# Side-chain replacements in a minibinder for BruAb1_1472

The target is UPF0260 protein BruAb1_1472 from Brucella abortus biovar 1.

Target sequence: MTDKPFWQTKNLNQLTRSEWESLCDGCGQCCLHKLQDEDTDEIYWTSVACTLLNPETCQCRDYPNRKKTVPDCIFLTPEIVDEVDWLPVTCAYRLVAEGSDLYWWHPLVSGSPETVHEAGISVRGKVTAFDHDMQDDDDYLDHMVTPDKIAR

Starting binder: QLNNGHMHRVSLAAYLLYKEEMREAEKEDPELFAFFEANADDPEVRAMYRAVRRELREKAKARLAALRAAQQ

Predicted starting complex, target first:
Amino acid sequence: MTDKPFWQTKNLNQLTRSEWESLCDGCGQCCLHKLQDEDTDEIYWTSVACTLLNPETCQCRDYPNRKKTVPDCIFLTPEIVDEVDWLPVTCAYRLVAEGSDLYWWHPLVSGSPETVHEAGISVRGKVTAFDHDMQDDDDYLDHMVTPDKIAR
Amino acid sequence: QLNNGHMHRVSLAAYLLYKEEMREAEKEDPELFAFFEANADDPEVRAMYRAVRRELREKAKARLAALRAAQQ
Repeated sequence: MTDKPFWQTKNLNQLTRSEWESLCDGCGQCCLHKLQDEDTDEIYWTSVACTLLNPETCQCRDYPNRKKTVPDCIFLTPEIVDEVDWLPVTCAYRLVAEGSDLYWWHPLVSGSPETVHEAGISVRGKVTAFDHDMQDDDDYLDHMVTPDKIAR
Repeated sequence: QLNNGHMHRVSLAAYLLYKEEMREAEKEDPELFAFFEANADDPEVRAMYRAVRRELREKAKARLAALRAAQQ
């Protein structure tokens, strides 16, 4: 019997449902909207959150039924983790898929759900608006994380 | 906790022109912009400010389209 934790010994396809759900660090970053520039195809992040994101806990307000409110919500699978390039570089699903260990602040390592916030990784205190406050796609531009970088 | 990957296609070039238009509008009527800032809690004032910003965004988009048509 190995003493190593599941995230060091299993790939994503081998996880139980309980292990899969526990792997989320609670950072909330994937619930932020993104912009793609039509001229360069570059992707930029915003501080605009999904309507279901609780900005204090950084968790979904109705995780079991999120597709009813947000039909475009992506249920992450091992295949999707491999396909997309917009998962945060700190995302535990991305780390495990790459064969990397979890960071010290991950709740599974630290034993506390607060360490992801204390380490400055989560979106707590960083959300400036919700998508239900937006009236068109141009409204997101006022919420870019680093808008001045486009001056190049 | 994974959520949607919602992506919005935007024009950063038009946005830069819009920021120029906003700076010029504020220079031309600084009292109006001070009024918007001082009364930002009032929903009616927020709607007025949004309308001004939207007009300037459309102006910037039209300006960009004209510049690109001249380059063809």

Every structure and binding outcome here is computed, and none comes from a measurement.

## The binder's strand and its flanks

What does L2F/G5D/Y15F do to the starting design, the first parent? In the binder's N-terminal loop, L2 has no steady partner and G5 grazes target K34, I74 and W86. First-helix Y15 touches target L141 and hydrogen-bonds to D142.

Prediction: The mutant ranks about the same and is not kept. F2 meets target Q36, and D5 hydrogen-bonds to K34 and W86. F15, lacking a hydroxyl, loses the D142 bond, so gains and losses may cancel.

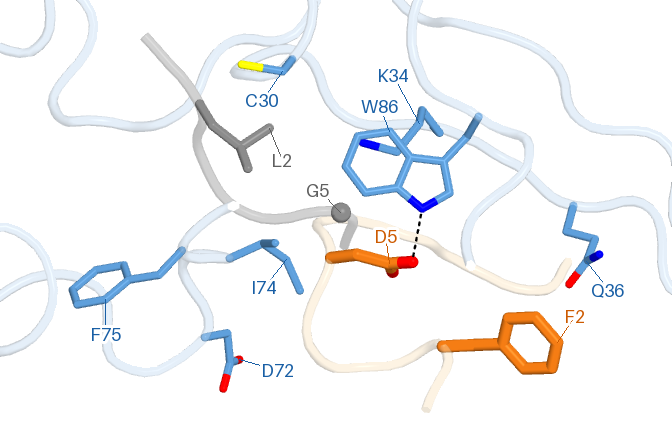
G5D and L2F near target K34, Q36 and W86, with old side chains gray, new ones orange and target residues blue. In every panel, a dashed line is a polar contact in that particular model; some don't hold up in repeat predictions, and the text doesn't count them.

How does H6Q/H8Y/R9G fare? Binder H6 leans on target H33. In the strand, H8 hydrogen-bonds to target H33 and D137 and touches L35 and Y140, while R9 bonds to target Q36 and E38 and forms a salt bridge with D41.

Prediction: It is far less likely to bind, by the model. No reliable pose emerges, so contacts cannot show which replacement is responsible.

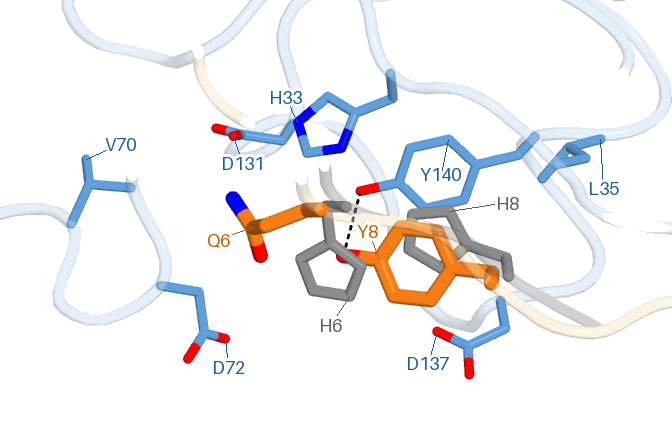
H8Y and H6Q with target H33, L35, D137 and Y140.

What about M7F/R9D/L12I? Strand residue M7 lies across target K34, L35, Q36 and I43, R9 pairs with target D41, and first-helix L12 rests against target Y44 and M144.

Prediction: Computed binding holds level, and the parent stays. F7 reaches target W86 but leaves L35 and Q36, and I12 preserves leucine's contacts. D9 gives up arginine's bonds, suggesting that they are dispensable in this combination.

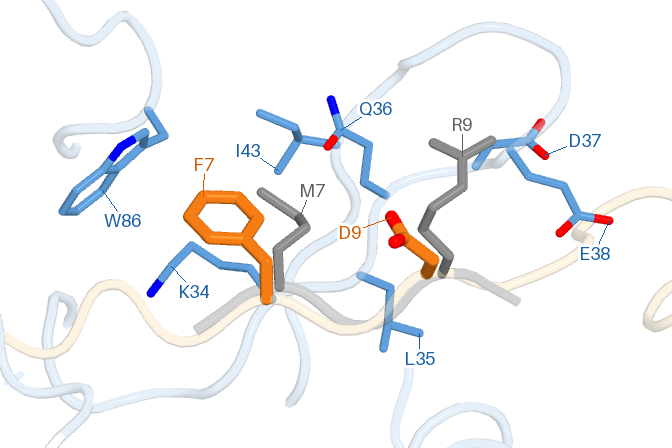
M7F and R9D with target K34, Q36, I43 and W86.

What follows from G5F/H8Y/V10I? Binder G5 skims target I74 and W86, H8 links target H33 and D137, and strand residue V10 sits against target L35 and L141.

Prediction: Predicted affinity decreases sharply, and the binder cannot be placed with confidence. Each replacement adds bulk, so crowding is possible, though no contacts confirm it.

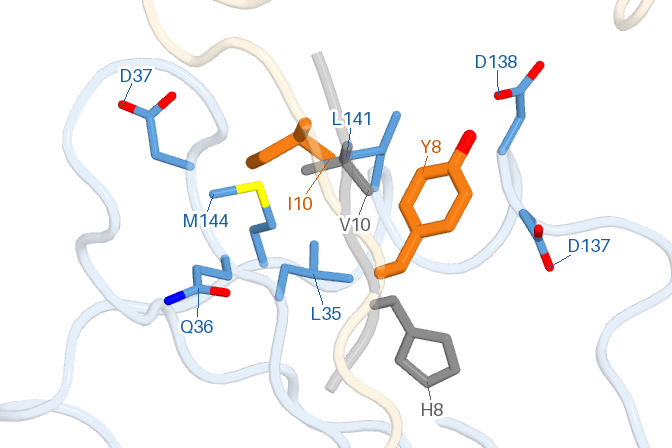
V10I and H8Y with target L35, D137 and L141.

How does H6Q/M7F/H8Y compare? These consecutive binder residues touch target H33, I43 and D137 respectively, and the H6 backbone pairs with target K34.

Prediction: This mutant ranks worse. Q6 trades its contacts for target D72, and F7 reaches W86. Y8 retains backbone pairing but loses histidine's hydrogen bonds to H33 and D137. The missing polar contacts may explain the decline.

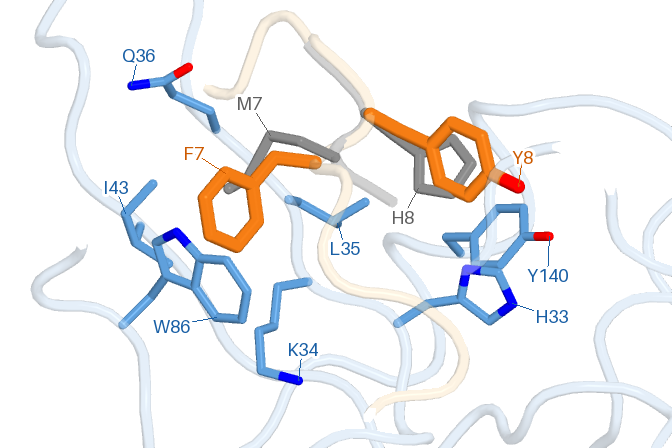
H8Y and M7F with target H33, I43, W86 and Y140.

## The N-terminal loop and other contact points

What happens with Q1W/N3W/S11H? Binder Q1 has no lasting contact, N3 brushes target I74, and S11, just past the strand, touches target E38.

Prediction: Computed binding goes down steeply. Without a dependable pose, the cause remains unclear.

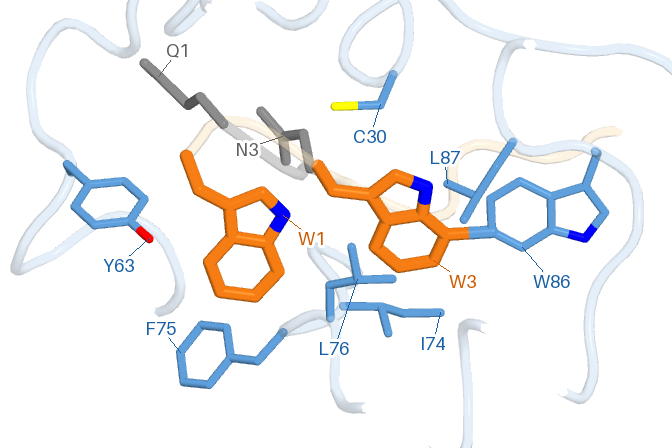
Q1W and N3W with target Y63, I74 and W86.

Where does G5F/H8Y/L12I land? Binder G5 lies loosely by target I74 and W86, H8 bonds to target H33 and D137, and L12 contacts target Y44 and M144 while its backbone bonds to D37.

Prediction: It is predicted to bind more weakly. F5 covers I74 and W86, and Y8 still bonds to D137. However, the hydrogen bonds to H33 and D37 disappear, as does binder K61's salt bridge to target D138, perhaps outweighing the added packing.

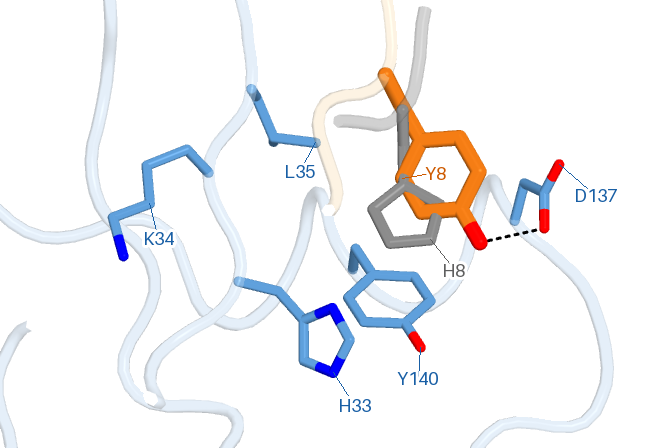
H8Y with target H33, L35, D137 and Y140.

What does N4R/H6G change? Binder N4 only skims target K34, I74 and W86, while H6 rests on target H33 and pairs with the K34 backbone.

Prediction: Predicted affinity increases slightly, and this becomes the parent. R4 lies along I74 and W86, and G6 keeps the K34 pairing while adding a backbone bond to H33. Binder N3 and G5 now pair with the backbones of target C31 and C30. Glycine's flexibility may help the loop settle.

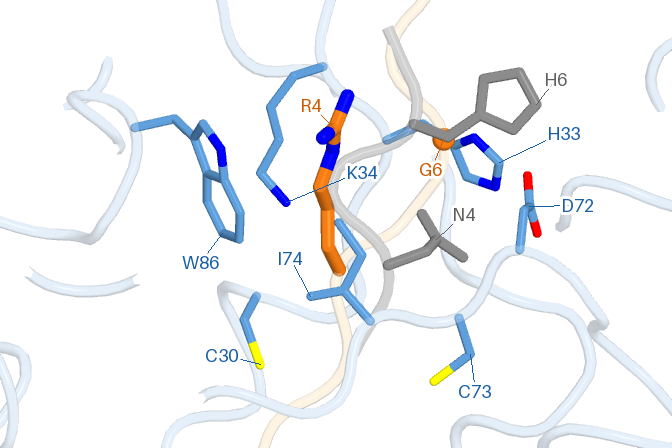
N4R and H6G with target H33, K34, I74 and W86.

How does G5P/R50Y/R54K perform? Binder G5 pairs with target C30. On the third helix, R50 hydrogen-bonds to target Q135, and R54 grazes Q135 and D136.

Prediction: The ranking scarcely moves, so the parent remains. P5 meets target I74 and W86 but drops the C30 bond, Y50 only brushes Q135, and K54 has no steady partner. New packing may offset lost hydrogen bonds.

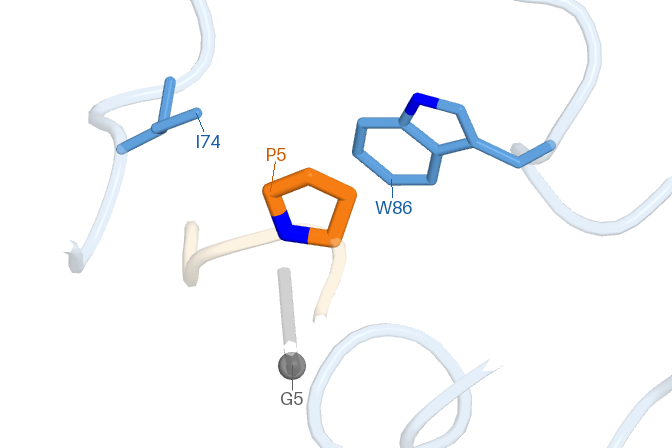
G5P near target I74 and W86, with the old binder laid onto the new pose.

What comes of L2P/R57M? Binder L2 touches target C24, while third-helix R57 bonds to the target's D138 backbone and forms a salt bridge with D142.

Prediction: Predicted affinity is essentially unchanged, and the mutant is not kept. P2 nestles against target L76 and Y93. M57 still touches D138 without arginine's polar bonds, which therefore seem optional here.

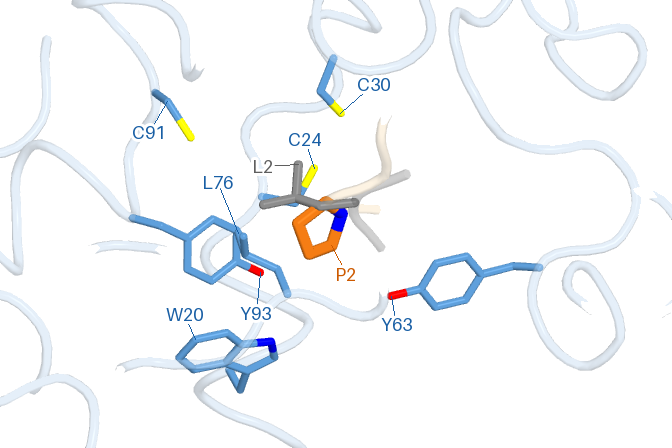
L2P with target C24, L76 and Y93.

And L2F/G6L/H8V? Binder L2 contacts target C24, the G6 backbone bonds to target H33 and K34, and the H8 side chain bonds to target H33 and D137.

Prediction: By the model, the mutant is less likely to bind. The pose shifts, with F2 against target I80 and V84 and L6 against C31, L32 and H33. Valine cannot supply histidine's side-chain hydrogen bonds, and the loop loses its bonds to target C31 and Y63. Either loss could matter.

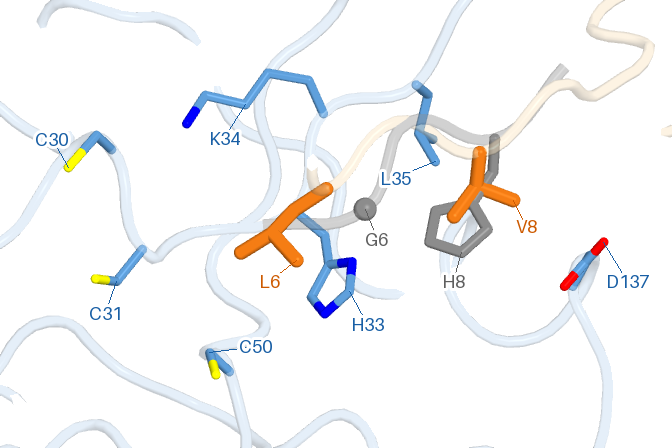
H8V and G6L with target C31, H33, L35 and D137.

What is the effect of L2P/G5P/R54K? Binder L2 sits by target C24, G5 pairs with target C30, and R54 lightly touches target Q135 and D136.

Prediction: It ranks slightly better and is carried forward as the parent. P5 tucks against target C31, L32, H33 and C50, while P2 makes only glancing contact and K54 nothing steady. Each replacement has appeared in a neutral mutant, so the prolines may help jointly by restricting the loop's shape.

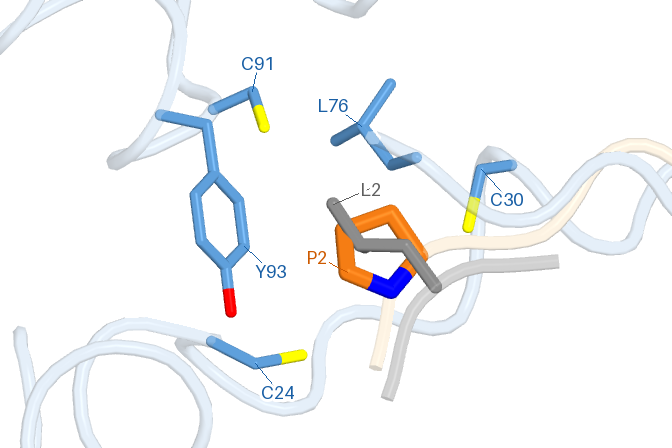
L2P with target C24, C30, L76 and Y93.

How does P5F/M7F/H8Y turn out? Binder P5 occupies the patch around target L32 and C50, M7 spans target K34 to Q36 and I43, and H8 bonds to target H33 and D137.

Prediction: Computed binding is about the same, leaving the parent in place. In a shifted pose, F5 meets target I74, I80, V84 and W86, and F7 also reaches I74 and W86. This hydrophobic contact may compensate for the hydrogen bonds missing at Y8.

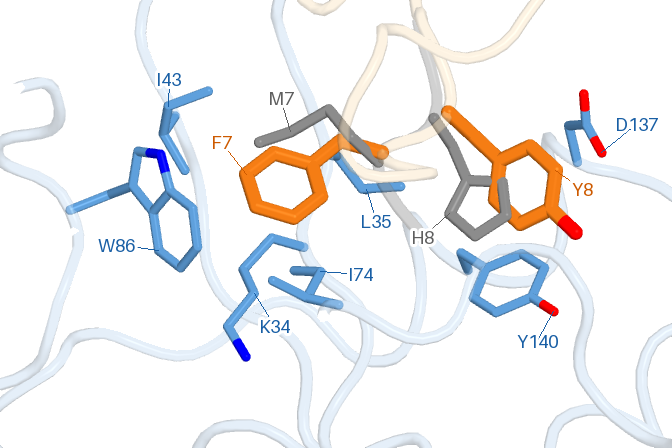
H8Y and M7F with target L35, I74, W86 and D137.

## The third helix and the target's acidic loop

What does R50Y/R57M do? Binder R50 hydrogen-bonds to target Q135 and forms salt bridges with D136 and D139, while R57 engages target D138 and D142.

Prediction: The model finds it about as likely to bind, and the parent stands. Y50 lies against Q135 and D139, and M57 against D138. Binder R53 gains a salt bridge to D139, possibly cushioning the loss of the others.

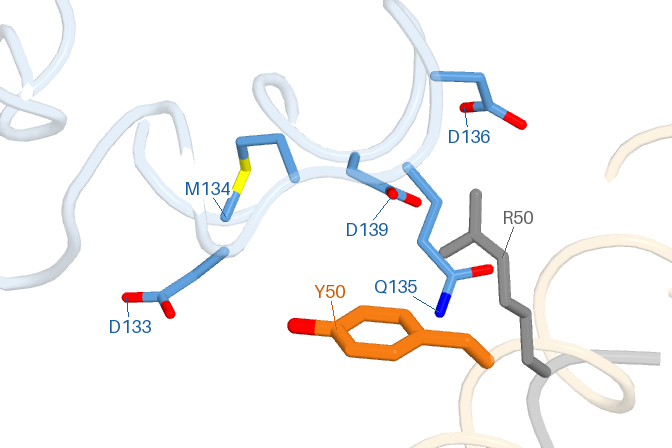
R50Y with target Q135, D136 and D139.

What about Y49H/R50Y/R53K? On this binder helix, Y49 has no steady target contact, R50 engages target Q135, D136 and D139, and R53 forms a salt bridge with target D142.

Prediction: The mutant is predicted to bind more tightly and becomes the parent. Y50 rests against Q135 and D139 and hydrogen-bonds to D139, while H49 has no steady partner and K53 only grazes D142. The tyrosine bond, absent from the neutral R50Y mutants, may contribute, but no replacement is isolated.

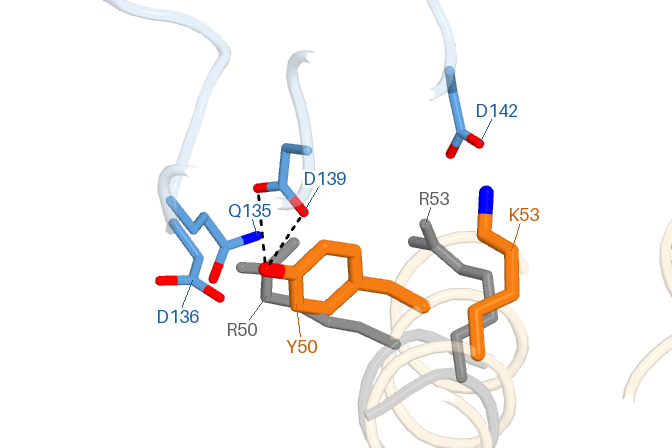
R50Y and R53K with target Q135, D139 and D142.

## The strand, first helix and surrounding contacts

How does H8Y/V10I fare? Binder H8 hydrogen-bonds to target H33 and D137, and V10 fits against target L35 and L141.

Prediction: Computed binding goes down. I10 adds contact with target Q36 and D37, but Y8 lacks histidine's side-chain bonds, and binder G6 loses its pairing with target K34. Those losses plausibly outweigh the extra packing.

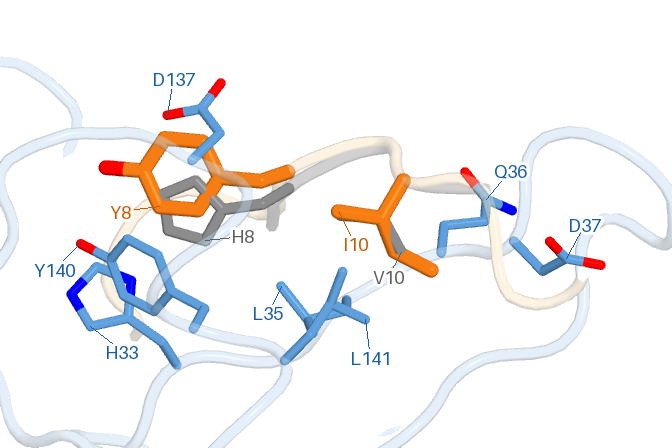
H8Y and V10I with target H33, L35, D137 and L141.

What follows from R9H/L12H/R57K? Binder R9 bonds to target Q36, E38 and D41, L12 lies against target D37, Y44 and M144, and R57 engages target D138 and D142.

Prediction: It ranks far worse. H9 merely touches Q36, H12 stays by Y44 and M144, and K57 forms salt bridges with target D139 and D142. Since other mutants tolerate losing R9 or R57, polar histidine in leucine's hydrophobic site is a plausible, unproven cause.

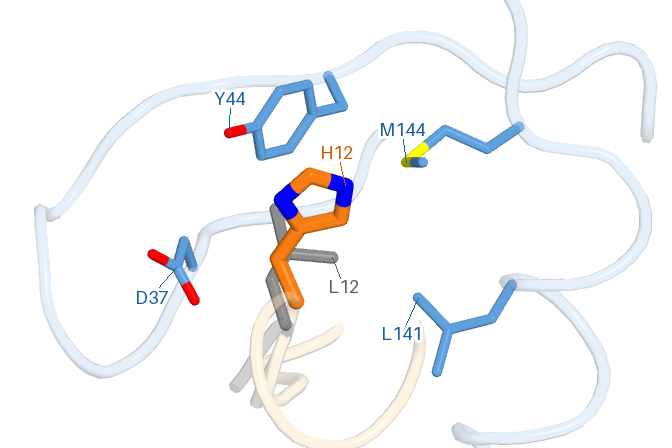
L12H with target D37, Y44, L141 and M144.

Where does L12M/R57M/E58R land? Binder L12 contacts target D37, Y44 and M144, R57 pairs with target D142, and its helix neighbour E58 has no lasting contact.

Prediction: Predicted affinity barely changes, and the parent is retained. M12 reproduces leucine's contacts, probably because it is similarly hydrophobic. M57 touches only target D138, and R58 finds no partner.

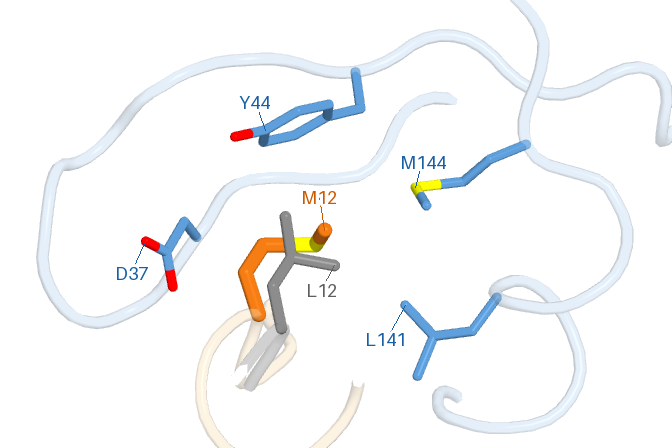
L12M with target D37, Y44, L141 and M144.

What happens with N3S/P5F/V10I? Binder N3 hydrogen-bonds to target C31 and R66, P5 sits by target C31 to H33 and C50, and V10 touches target L35 and L141.

Prediction: The mutant ranks level with the parent and is not kept. S3 moves to target I74 and F75, F5 meets target H33, C50, V70 and D131, and I10 adds Q36 and D37 to its side-chain contacts. The loop seems to have several comparable arrangements.

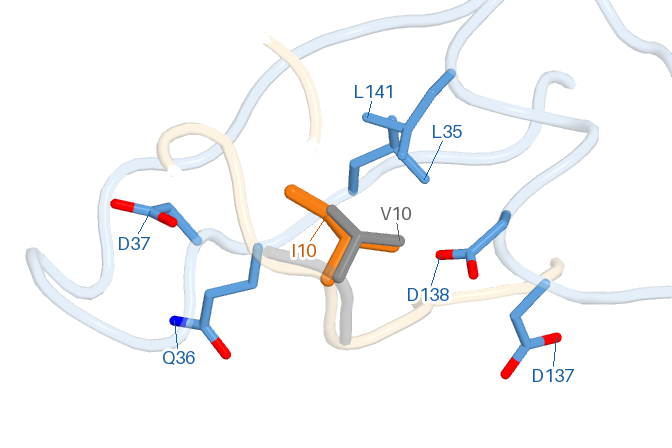
V10I with target L35, Q36, D37 and L141.

## The whole interface

The best design is L2P/N4R/G5P/H6G/Y49H/R50Y/R53K/R54K. It ranks far better than the start, and its interface is predicted with confidence.

Final binder: QPNRPGMHRVSLAAYLLYKEEMREAEKEDPELFAFFEANADDPEVRAMHYAVKKELREKAKARLAALRAAQQ

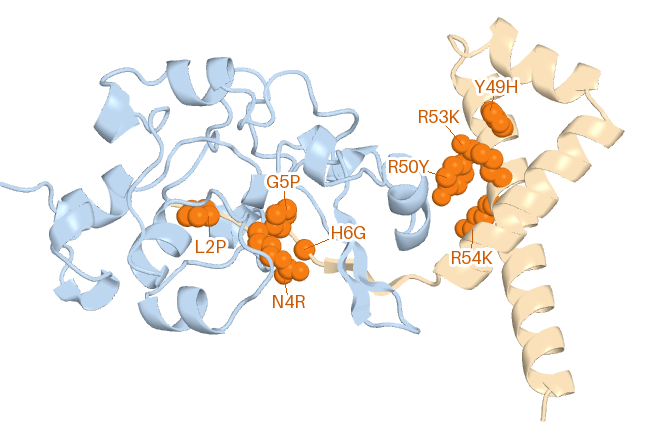
The final complex, with the target pale blue, the binder pale orange and side chains that differ from the start as orange spheres.

What does this target want from a binder? The predictions favor a strand whose backbone, with the adjoining loop, pairs with target K34, Q36 and E38. Hydrophobic side chains suit binder positions 7, 10 and 12, facing target L35, I43, Y44, L141 and M144. Histidine suits position 8, where it links target H33 and D137.

In the binder's loop, the favored combination is proline at 2 and 5, arginine at 4 beside target W86, and glycine at 6. On the third helix it is H49/Y50/K53, with tyrosine bonding to target D139. Binder R57, K61 and R68 pair with target aspartates, although methionine is tolerated at 57.

The predictions argue against replacing binder H8: every such mutant ranks worse except one with a shifted pose and added aromatic contact. They also disfavor Q1W/N3W/S11H and R9H/L12H/R57K. Because replacements are always tested together, these preferences are firmer for combinations than for single residues.